# Edits to a nanobody designed against a bacterial GYD family protein

The target is a bacterial protein of the GYD family. The site addressed by the nanobody spans a helix, the loop after it and neighboring strands.

Target sequence: MSEFVMLTRLSANAVHLPMALEELEKKIMAQIRSECPRVEWLHSYAILGPYDYMDIFRAPDDADAFKVATIIRSYGYAHTEIWGAKEWQAFKALIRDLSREQ

Starting nanobody: QWQLVESGGGLVQAGGSLRLSCTASGFTVRDNVMGWYRQTAGNEREWVAFIKESGSTEYADSVEGRFTISRDNAKNTVYLQMNSLKPEDTAVYYCAAKSPGDDGRYFTIYWGQGTPVTVSS

Predicted complex (target, then binder):
Amino acid sequence: MSEFVMLTRLSANAVHLPMALEELEKKIMAQIRSECPRVEWLHSYAILGPYDYMDIFRAPDDADAFKVATIIRSYGYAHTEIWGAKEWQAFKALIRDLSREQ
Amino acid sequence: QWQLVESGGGLVQAGGSLRLSCTASGFTVRDNVMGWYRQTAGNEREWVAFIKESGSTEYADSVEGRFTISRDNAKNTVYLQMNSLKPEDTAVYYCAAKSPGDDGRYFTIYWGQGTPVTVSS
């Protein structure tokens, strides 16, 4: 399983959507749940800075992350970025193997 | 409240078959993504199969062609037919349902208690 950090910045036009932003987000998450069954949603945060939301999810590979990104982008309400991530101890374990070989 | 109850686990010889059942209460299996996971001692649960609301299915590579997930909407039950069983299929098998999160921002996985499967050589 790989971890992904998703950063979301709402469009300036999002406040004029025909449905409440909360209802739109529920619809998007329902579609992700249905279309990306291998995805496990771990955490969601509202954040300060150039992005509005940060979400953490895991999935078997990056194909699942591409599907998540495509679904969100199809609604046109926000800009999203998805970053590959590793928890710190998992990262240290990965690079330890490289050091052991030389 | 959502509950999942698995049954059908047991001891079987390699090459044999088992059928696992998962009966849901508190929600309708047809309206949710349902799946099976398995876990061996000292390891994380791994996905095995899932069935979408549409009826479409996906399988892990290690079980494709041998396992079949299905559902009976009238009985609110999901099945896992396991054929050509191998010793490496030995695990505790868990039924899972994916539901909307409380506030709609995320989604939650509901788990059954698990049913042990042992495949002897």

Numbering is sequential along each chain and follows no antibody scheme. The target helix carries Glu25, Lys26, Met29 and Arg33, the loop runs from Cys36 to Val39, and the strands supply Trp41, Ser44 and Tyr53. All structures and binding effects here are computed, not measured, and may be mistaken.

Each variant is made by editing the template, the best nanobody so far.

## Aspartate in place of Asn32, serine in place of Gly104

With Asp32 and Ser104, computed binding goes down. In the template, Asn32 of CDR1 has no steady contact, and Gly104 of CDR3 only grazes target Glu25, Lys26 and Met29. The variant cannot be placed reliably, and these sparse contacts do not explain why.

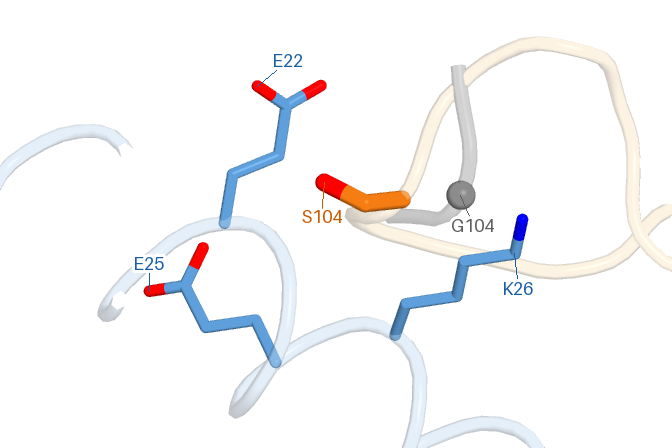
Serine in place of binder Gly104 near target Glu22, Glu25 and Lys26, with the old residue gray, the new one orange and target residues blue. Dashes in these pictures mark polar contacts in a single prediction; only those that persist from model to model count as bonds in the text.

## Leucine in place of Lys98, proline in place of Tyr106

The Leu98 and Pro106 pair is disfavored by the calculation. Binder Lys98 lies against target Arg33 and hydrogen-bonds to the backbone of Pro37 and Val39, while binder Tyr106 rests on target Trp41. No dependable pose emerges. Proline removes an aromatic ring and may distort CDR3, but the effects of the two edits cannot be separated.

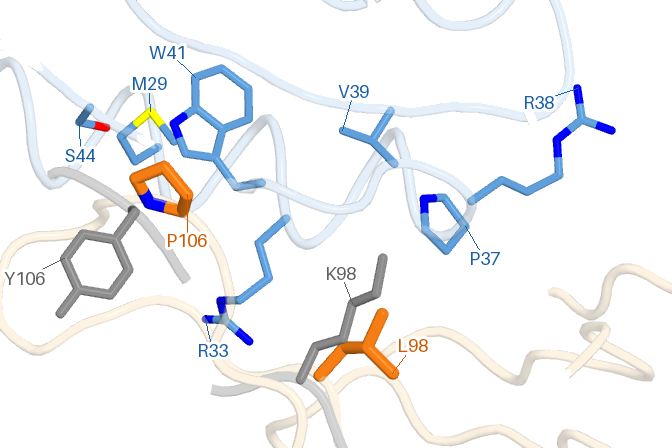
Leucine in place of binder Lys98 and proline in place of Tyr106, overlaid on the template's pose near target Arg33, Pro37 and Trp41.

## Methionine in place of Phe50, leucine in place of Arg105

The variant carrying Met50 and Leu105 is less likely to bind, by the model. Phe50 of CDR2 covers target Pro37 and Arg38, and binder Arg105 lies on target Tyr53 and forms a salt bridge with Asp55. The new contacts are uncertain; losing either the flat ring or the positive charge could be responsible.

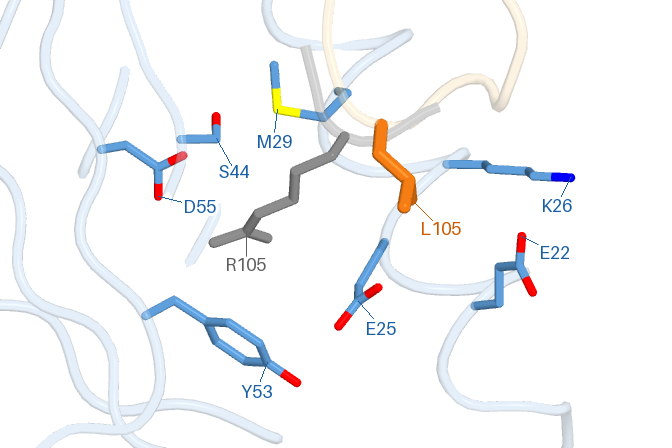
Leucine in place of binder Arg105, with target Glu25, Ser44, Tyr53 and Asp55.

## Isoleucine in place of Ser99, leucine in place of Pro100

With Ile99 and Leu100, computed binding goes up, and this variant becomes the template. Binder position 99 only brushes target Arg33 before and after. Whereas Pro100 leans on that arginine, Leu100 reaches Met29 and Ala30, a nonpolar patch on the target helix.

Hydrogen bonds also appear from binder Asn32 to target Arg33, and from the backbones of binder Asp102 and Arg105 to target Lys26 and Ser44, respectively. Hydrophobic packing and a loop freed from proline's constraint may both contribute, although neither edit is tested alone.

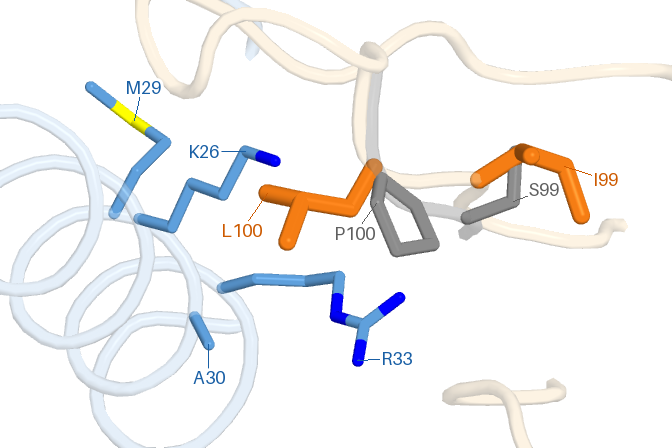
Isoleucine in place of binder Ser99 and leucine in place of Pro100, with target Lys26, Met29, Ala30 and Arg33.

## Tryptophan in place of both Lys98 and Arg105

The calculation disfavors the two tryptophans. In the template, Lys98 hydrogen-bonds to the target loop's backbone, and binder Arg105 pairs with target Asp55. The variant has no trustworthy pose. Two bulky rings may fit poorly where flexible chains lay, and tryptophan cannot keep the salt bridge.

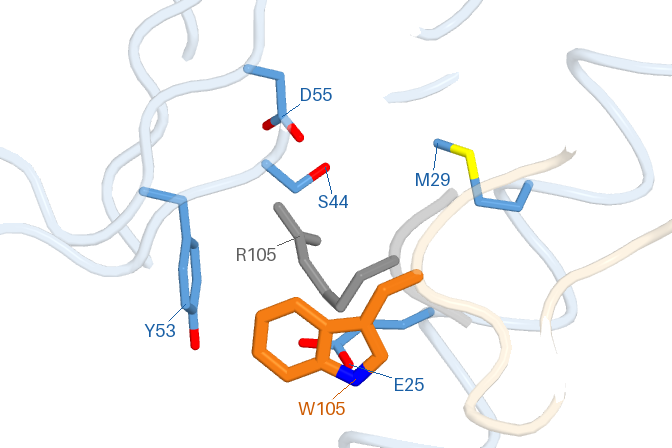
Tryptophan in place of binder Arg105, near target Glu25, Tyr53 and Asp55.

## Aspartate in place of Lys52, serine in place of Phe107

Computed binding falls sharply with Asp52 and Ser107. Binder Lys52 donates a hydrogen bond to the backbone of target Ser34, while binder Phe107 sits among target Met29, Arg33, Val39 and Trp41. The model finds no reliable arrangement. Serine would probably leave this largely nonpolar pocket unfilled, and aspartate cannot replace lysine as a donor.

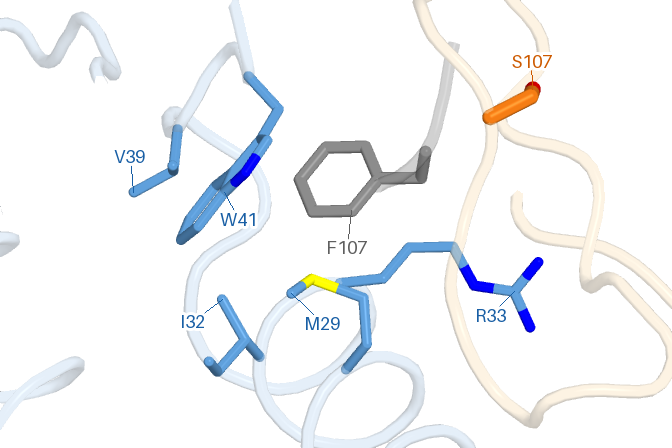
Serine in place of binder Phe107, overlaid on the template's pose among target Met29, Arg33, Val39 and Trp41.

## Tyrosine in place of Phe50, alanine in place of Gly104

Together, Tyr50 and Ala104 make the nanobody much less likely to bind, by the model. The template's Phe50 meets target Pro37 and Arg38, whereas its Gly104 hardly reaches the helix. An added hydroxyl might be hard to accommodate against the target loop, but with an uncertain pose and two edits, the cause is unresolved.

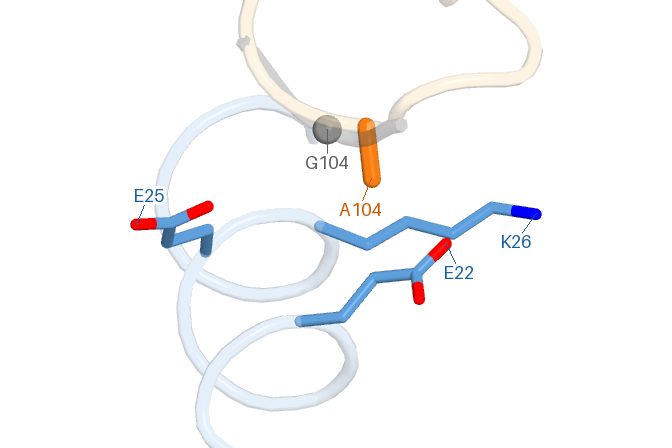
Alanine in place of binder Gly104, beside target Glu22, Glu25 and Lys26.

## Threonine in place of Lys98, tyrosine in place of Ile99

The combination of Thr98 and Tyr99 lowers computed binding. Binder Lys98 engages target Arg33, Pro37 and Val39, while binder Ile99 makes only glancing contact with that arginine. The new contacts cannot be assigned. Threonine may be too short to pack as lysine does, though the bulk of tyrosine could also matter.

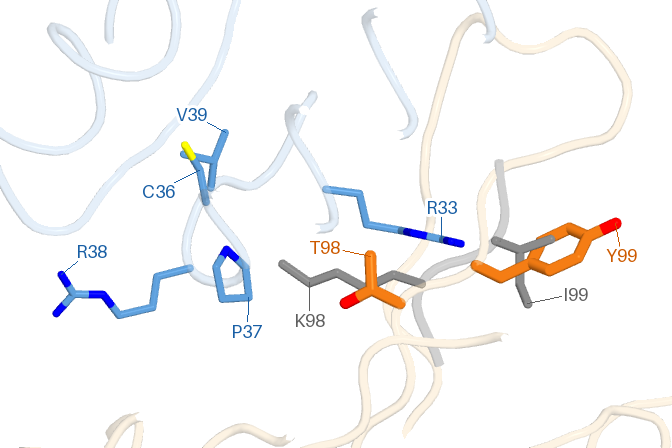
Threonine in place of binder Lys98 and tyrosine in place of Ile99, with target Arg33, Pro37 and Val39.

## Leucine in place of Lys98, tyrosine in place of Phe107

The Leu98 and Tyr107 pair is strongly favored by the calculation, and both edits enter the template. Leu98 gives up lysine's hydrogen bonds to the target loop but keeps its backbone bond to target Arg33 and lies against Arg33 and Pro37. Tyr107 retains the pocket contacts, adds target Ile32 and hydrogen-bonds to the backbone of Cys36 and Val39.

Tyrosine thus appears to take over the loop bonding from lysine, which may explain why Leu98 fares better here than alongside Pro106. Elsewhere, binder Asp31 and Leu100 gain contact with target Arg33. Binder Glu58 leaves target Pro37, and binder Arg105 loses its backbone bond to target Ser44.

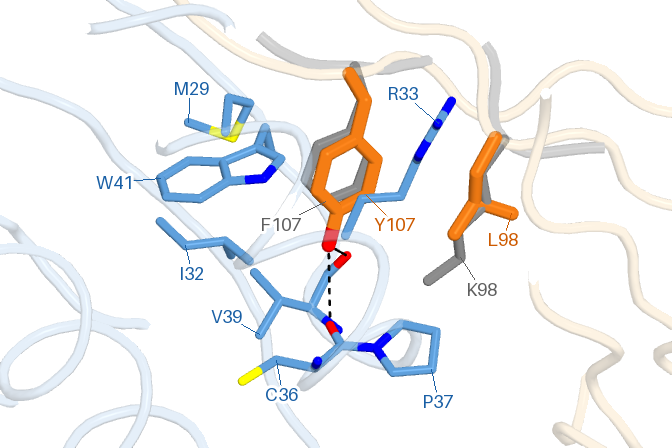
Leucine in place of binder Lys98 and tyrosine in place of Phe107, with target Ile32, Arg33, Cys36, Pro37 and Val39.

## Proline in place of Phe50, valine in place of Tyr107

With Pro50 and Val107, computed binding drops steeply. The edits remove the rings that cover target Pro37 and Arg38 and fill the pocket beside target Trp41, and no convincing pose remains. Valine is probably too small for the pocket, and proline may also disturb the nanobody's strand.

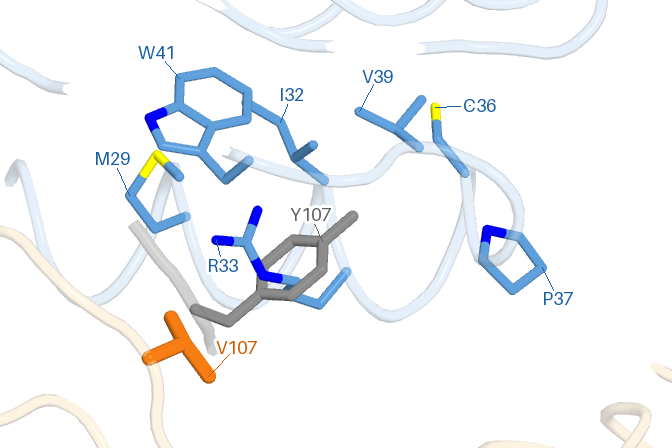
Valine in place of binder Tyr107, among target Met29, Ile32, Val39 and Trp41.

## Tyrosine in place of Arg105, aspartate in place of Ile109

By the model, a variant with Tyr105 and Asp109 is far less likely to bind. The template's Arg105 forms salt bridges with target Glu25 and Asp55, and its Ile109 touches target Glu40. Although the new geometry is uncertain, removing a positive charge and adding a negative one plausibly suits these acidic neighbors poorly.

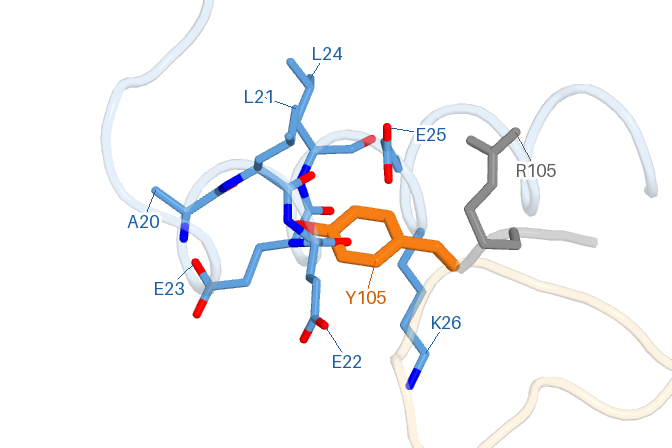
Tyrosine in place of binder Arg105, overlaid on the template's pose near target Ala20 through Lys26.

## Proline in place of Leu100, phenylalanine in place of Tyr107

Restoring Pro100 and Phe107 is strongly disfavored by the calculation. Binder Leu100 covers target Met29, Ala30 and Arg33, and binder Tyr107 bonds to the target loop's backbone. The variant has no settled placement. With Lys98 already gone, neither side chain at 98 or 107 could hydrogen-bond to that loop, which may compound the loss of Leu100's packing.

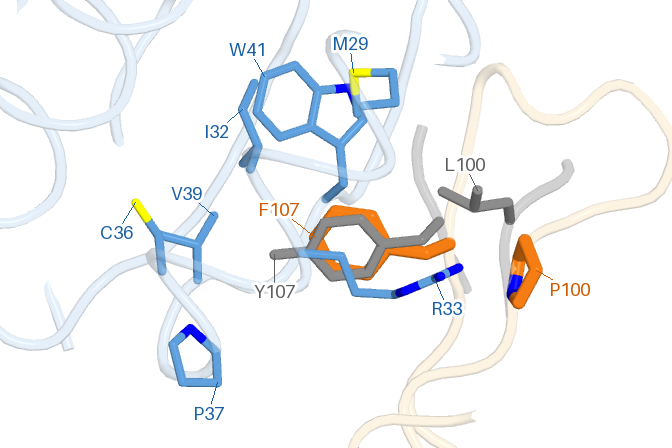
Proline in place of binder Leu100 and phenylalanine in place of Tyr107, with target Met29, Arg33, Cys36 and Val39.

## Alanine in place of Gly104, tryptophan in place of Tyr107

The variant carrying Ala104 and Trp107 is more likely to bind, by the model, and becomes the template. Trp107 contacts target Met29, Ile32, Arg33, Val39 and Trp41 without tyrosine's hydrogen bonds, so its larger ring may compensate by filling the pocket more fully. Binder Ala104 merely skims target Lys26, and its own contribution is unknown.

Binder Leu100 shifts from target Arg33 to Lys26, which also bonds to the backbone of binder Gly101, and binder Glu53 gains a hydrogen bond to target Ser44. Binder Arg105 loses its salt bridge with target Asp55, and binder Ile109 leaves target Glu40.

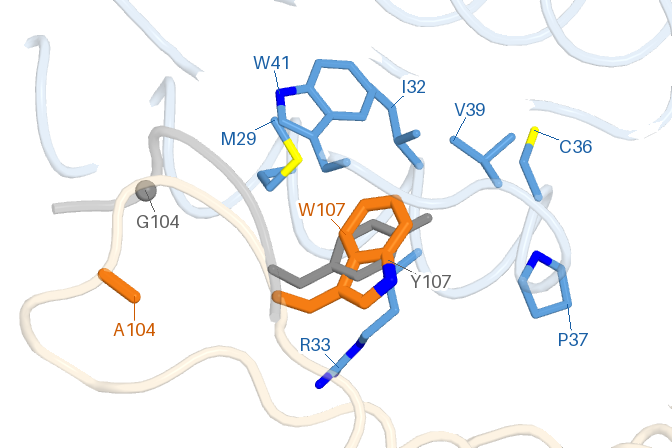
Alanine in place of binder Gly104 and tryptophan in place of Tyr107, with target Met29, Ile32, Arg33, Val39 and Trp41.

## Glutamate in place of Leu100, tyrosine in place of Trp107

Computed binding goes far down with Glu100 and Tyr107. Glutamate loses leucine's packing on the helix and only grazes target Lys26 and Arg33. Tyrosine regains its bonds to the target loop but does not cover Met29 or Ile32.

The backbones of binder Gly101 and Asp102 release target Lys26, and binder Arg105 trades target Glu25 for Asp55. Because Tyr107 served an earlier template well, a charge on the nonpolar helix patch is the likelier cause.

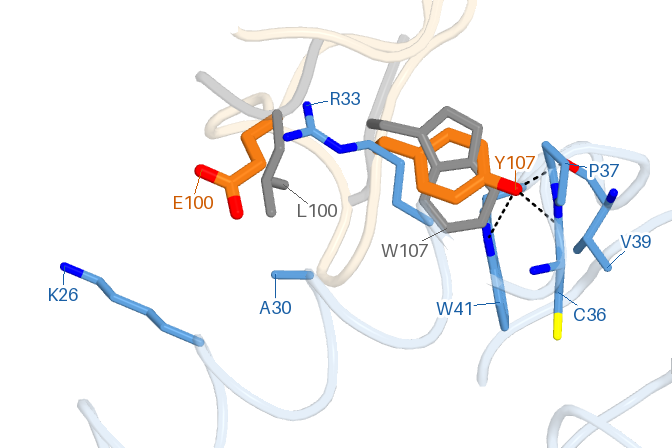
Glutamate in place of binder Leu100 and tyrosine in place of Trp107, with target Lys26, Ala30, Arg33 and Trp41.

## Serine in place of Arg30, arginine in place of Tyr106

Ser30 and Arg106 leave computed binding about the same, and the template is retained. Binder position 30 has no steady contact in either form. Binder Tyr106 spans target Met29 and Trp41 through Ser44, bonding to the Leu42 backbone. Arginine keeps target Met29 and Trp41 and adds a salt bridge with Asp55, which may offset the lost strand contacts. Gains and losses elsewhere are also mixed.

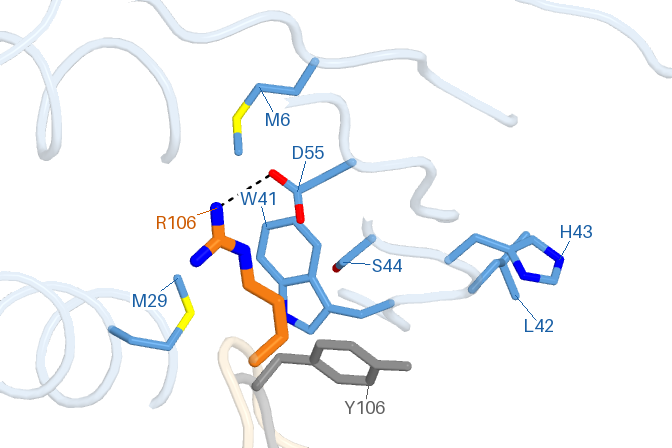
Arginine in place of binder Tyr106, with target Met29, Trp41, Leu42 and Asp55.

## Isoleucine in place of Leu98, arginine in place of Leu100

The calculation heavily disfavors Ile98 with Arg100. The template's Leu98 meets target Arg33 and Pro37, and its Leu100 lies on target Lys26, Met29 and Ala30. No reliable pose is found. Arginine may be repelled by the basic helix residues, and isoleucine's branch near the backbone may fit poorly.

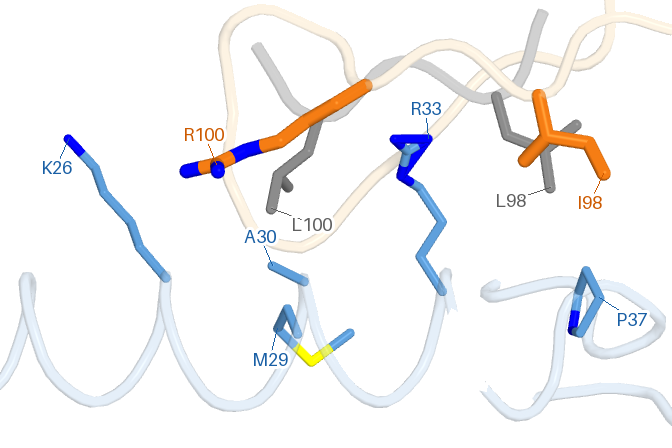
Isoleucine in place of binder Leu98 and arginine in place of Leu100, with target Lys26, Met29, Arg33 and Pro37.

## Methionine in place of Phe50, valine in place of Leu98

With Met50 and Val98, the nanobody is much less likely to bind, by the model. Binder Phe50 and Leu98 both rest on target Pro37, reaching Arg38 and Arg33, respectively. The variant's placement is uncertain, but replacing the ring and shortening the leucine could loosen the packing around that proline.

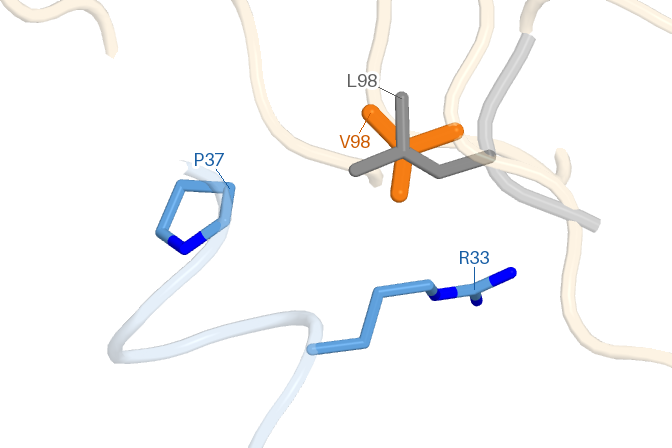
Valine in place of binder Leu98, beside target Arg33 and Pro37.

## The final design and what the target favors

The best design carries Leu98, Ile99, Leu100, Ala104 and Trp107, all in CDR3. Its computed binding is far better than that of the start, and its interface is predicted with confidence.

Final nanobody: QWQLVESGGGLVQAGGSLRLSCTASGFTVRDNVMGWYRQTAGNEREWVAFIKESGSTEYADSVEGRFTISRDNAKNTVYLQMNSLKPEDTAVYYCAALILGDDARYWTIYWGQGTPVTVSS

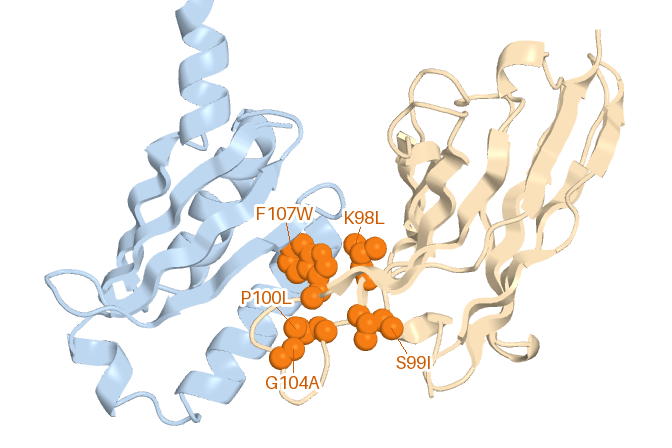
The final complex, with the target pale blue, the binder pale orange and side chains that differ from the start as orange spheres.

The predictions favor a large aromatic side chain at binder position 107, in the pocket formed by target Met29, Ile32, Arg33, Val39 and Trp41. Tryptophan offers bulk there, and tyrosine offers hydrogen bonds to the loop. They also favor leucine at 100 on the target helix and leucine at 98 against target Arg33 and Pro37, the latter when accompanied by Tyr107 or Trp107.

Around this core, the favored designs keep Phe50 on the target loop and Arg105 near target Glu25 and Asp55. Polar groups in CDR1 and CDR2 engage target Arg33 and Ser34, and the CDR3 backbone bonds to target Lys26. Binder position 106 accepts tyrosine or arginine, while Ile99 and Ala104 make little direct contact.

The predictions argue against small residues at binder position 107, charge or proline at 100, β-branched residues or tryptophan at 98, proline at 106, and replacing Phe50 or Arg105. Since every variant carries two edits, each of these preferences remains an inference.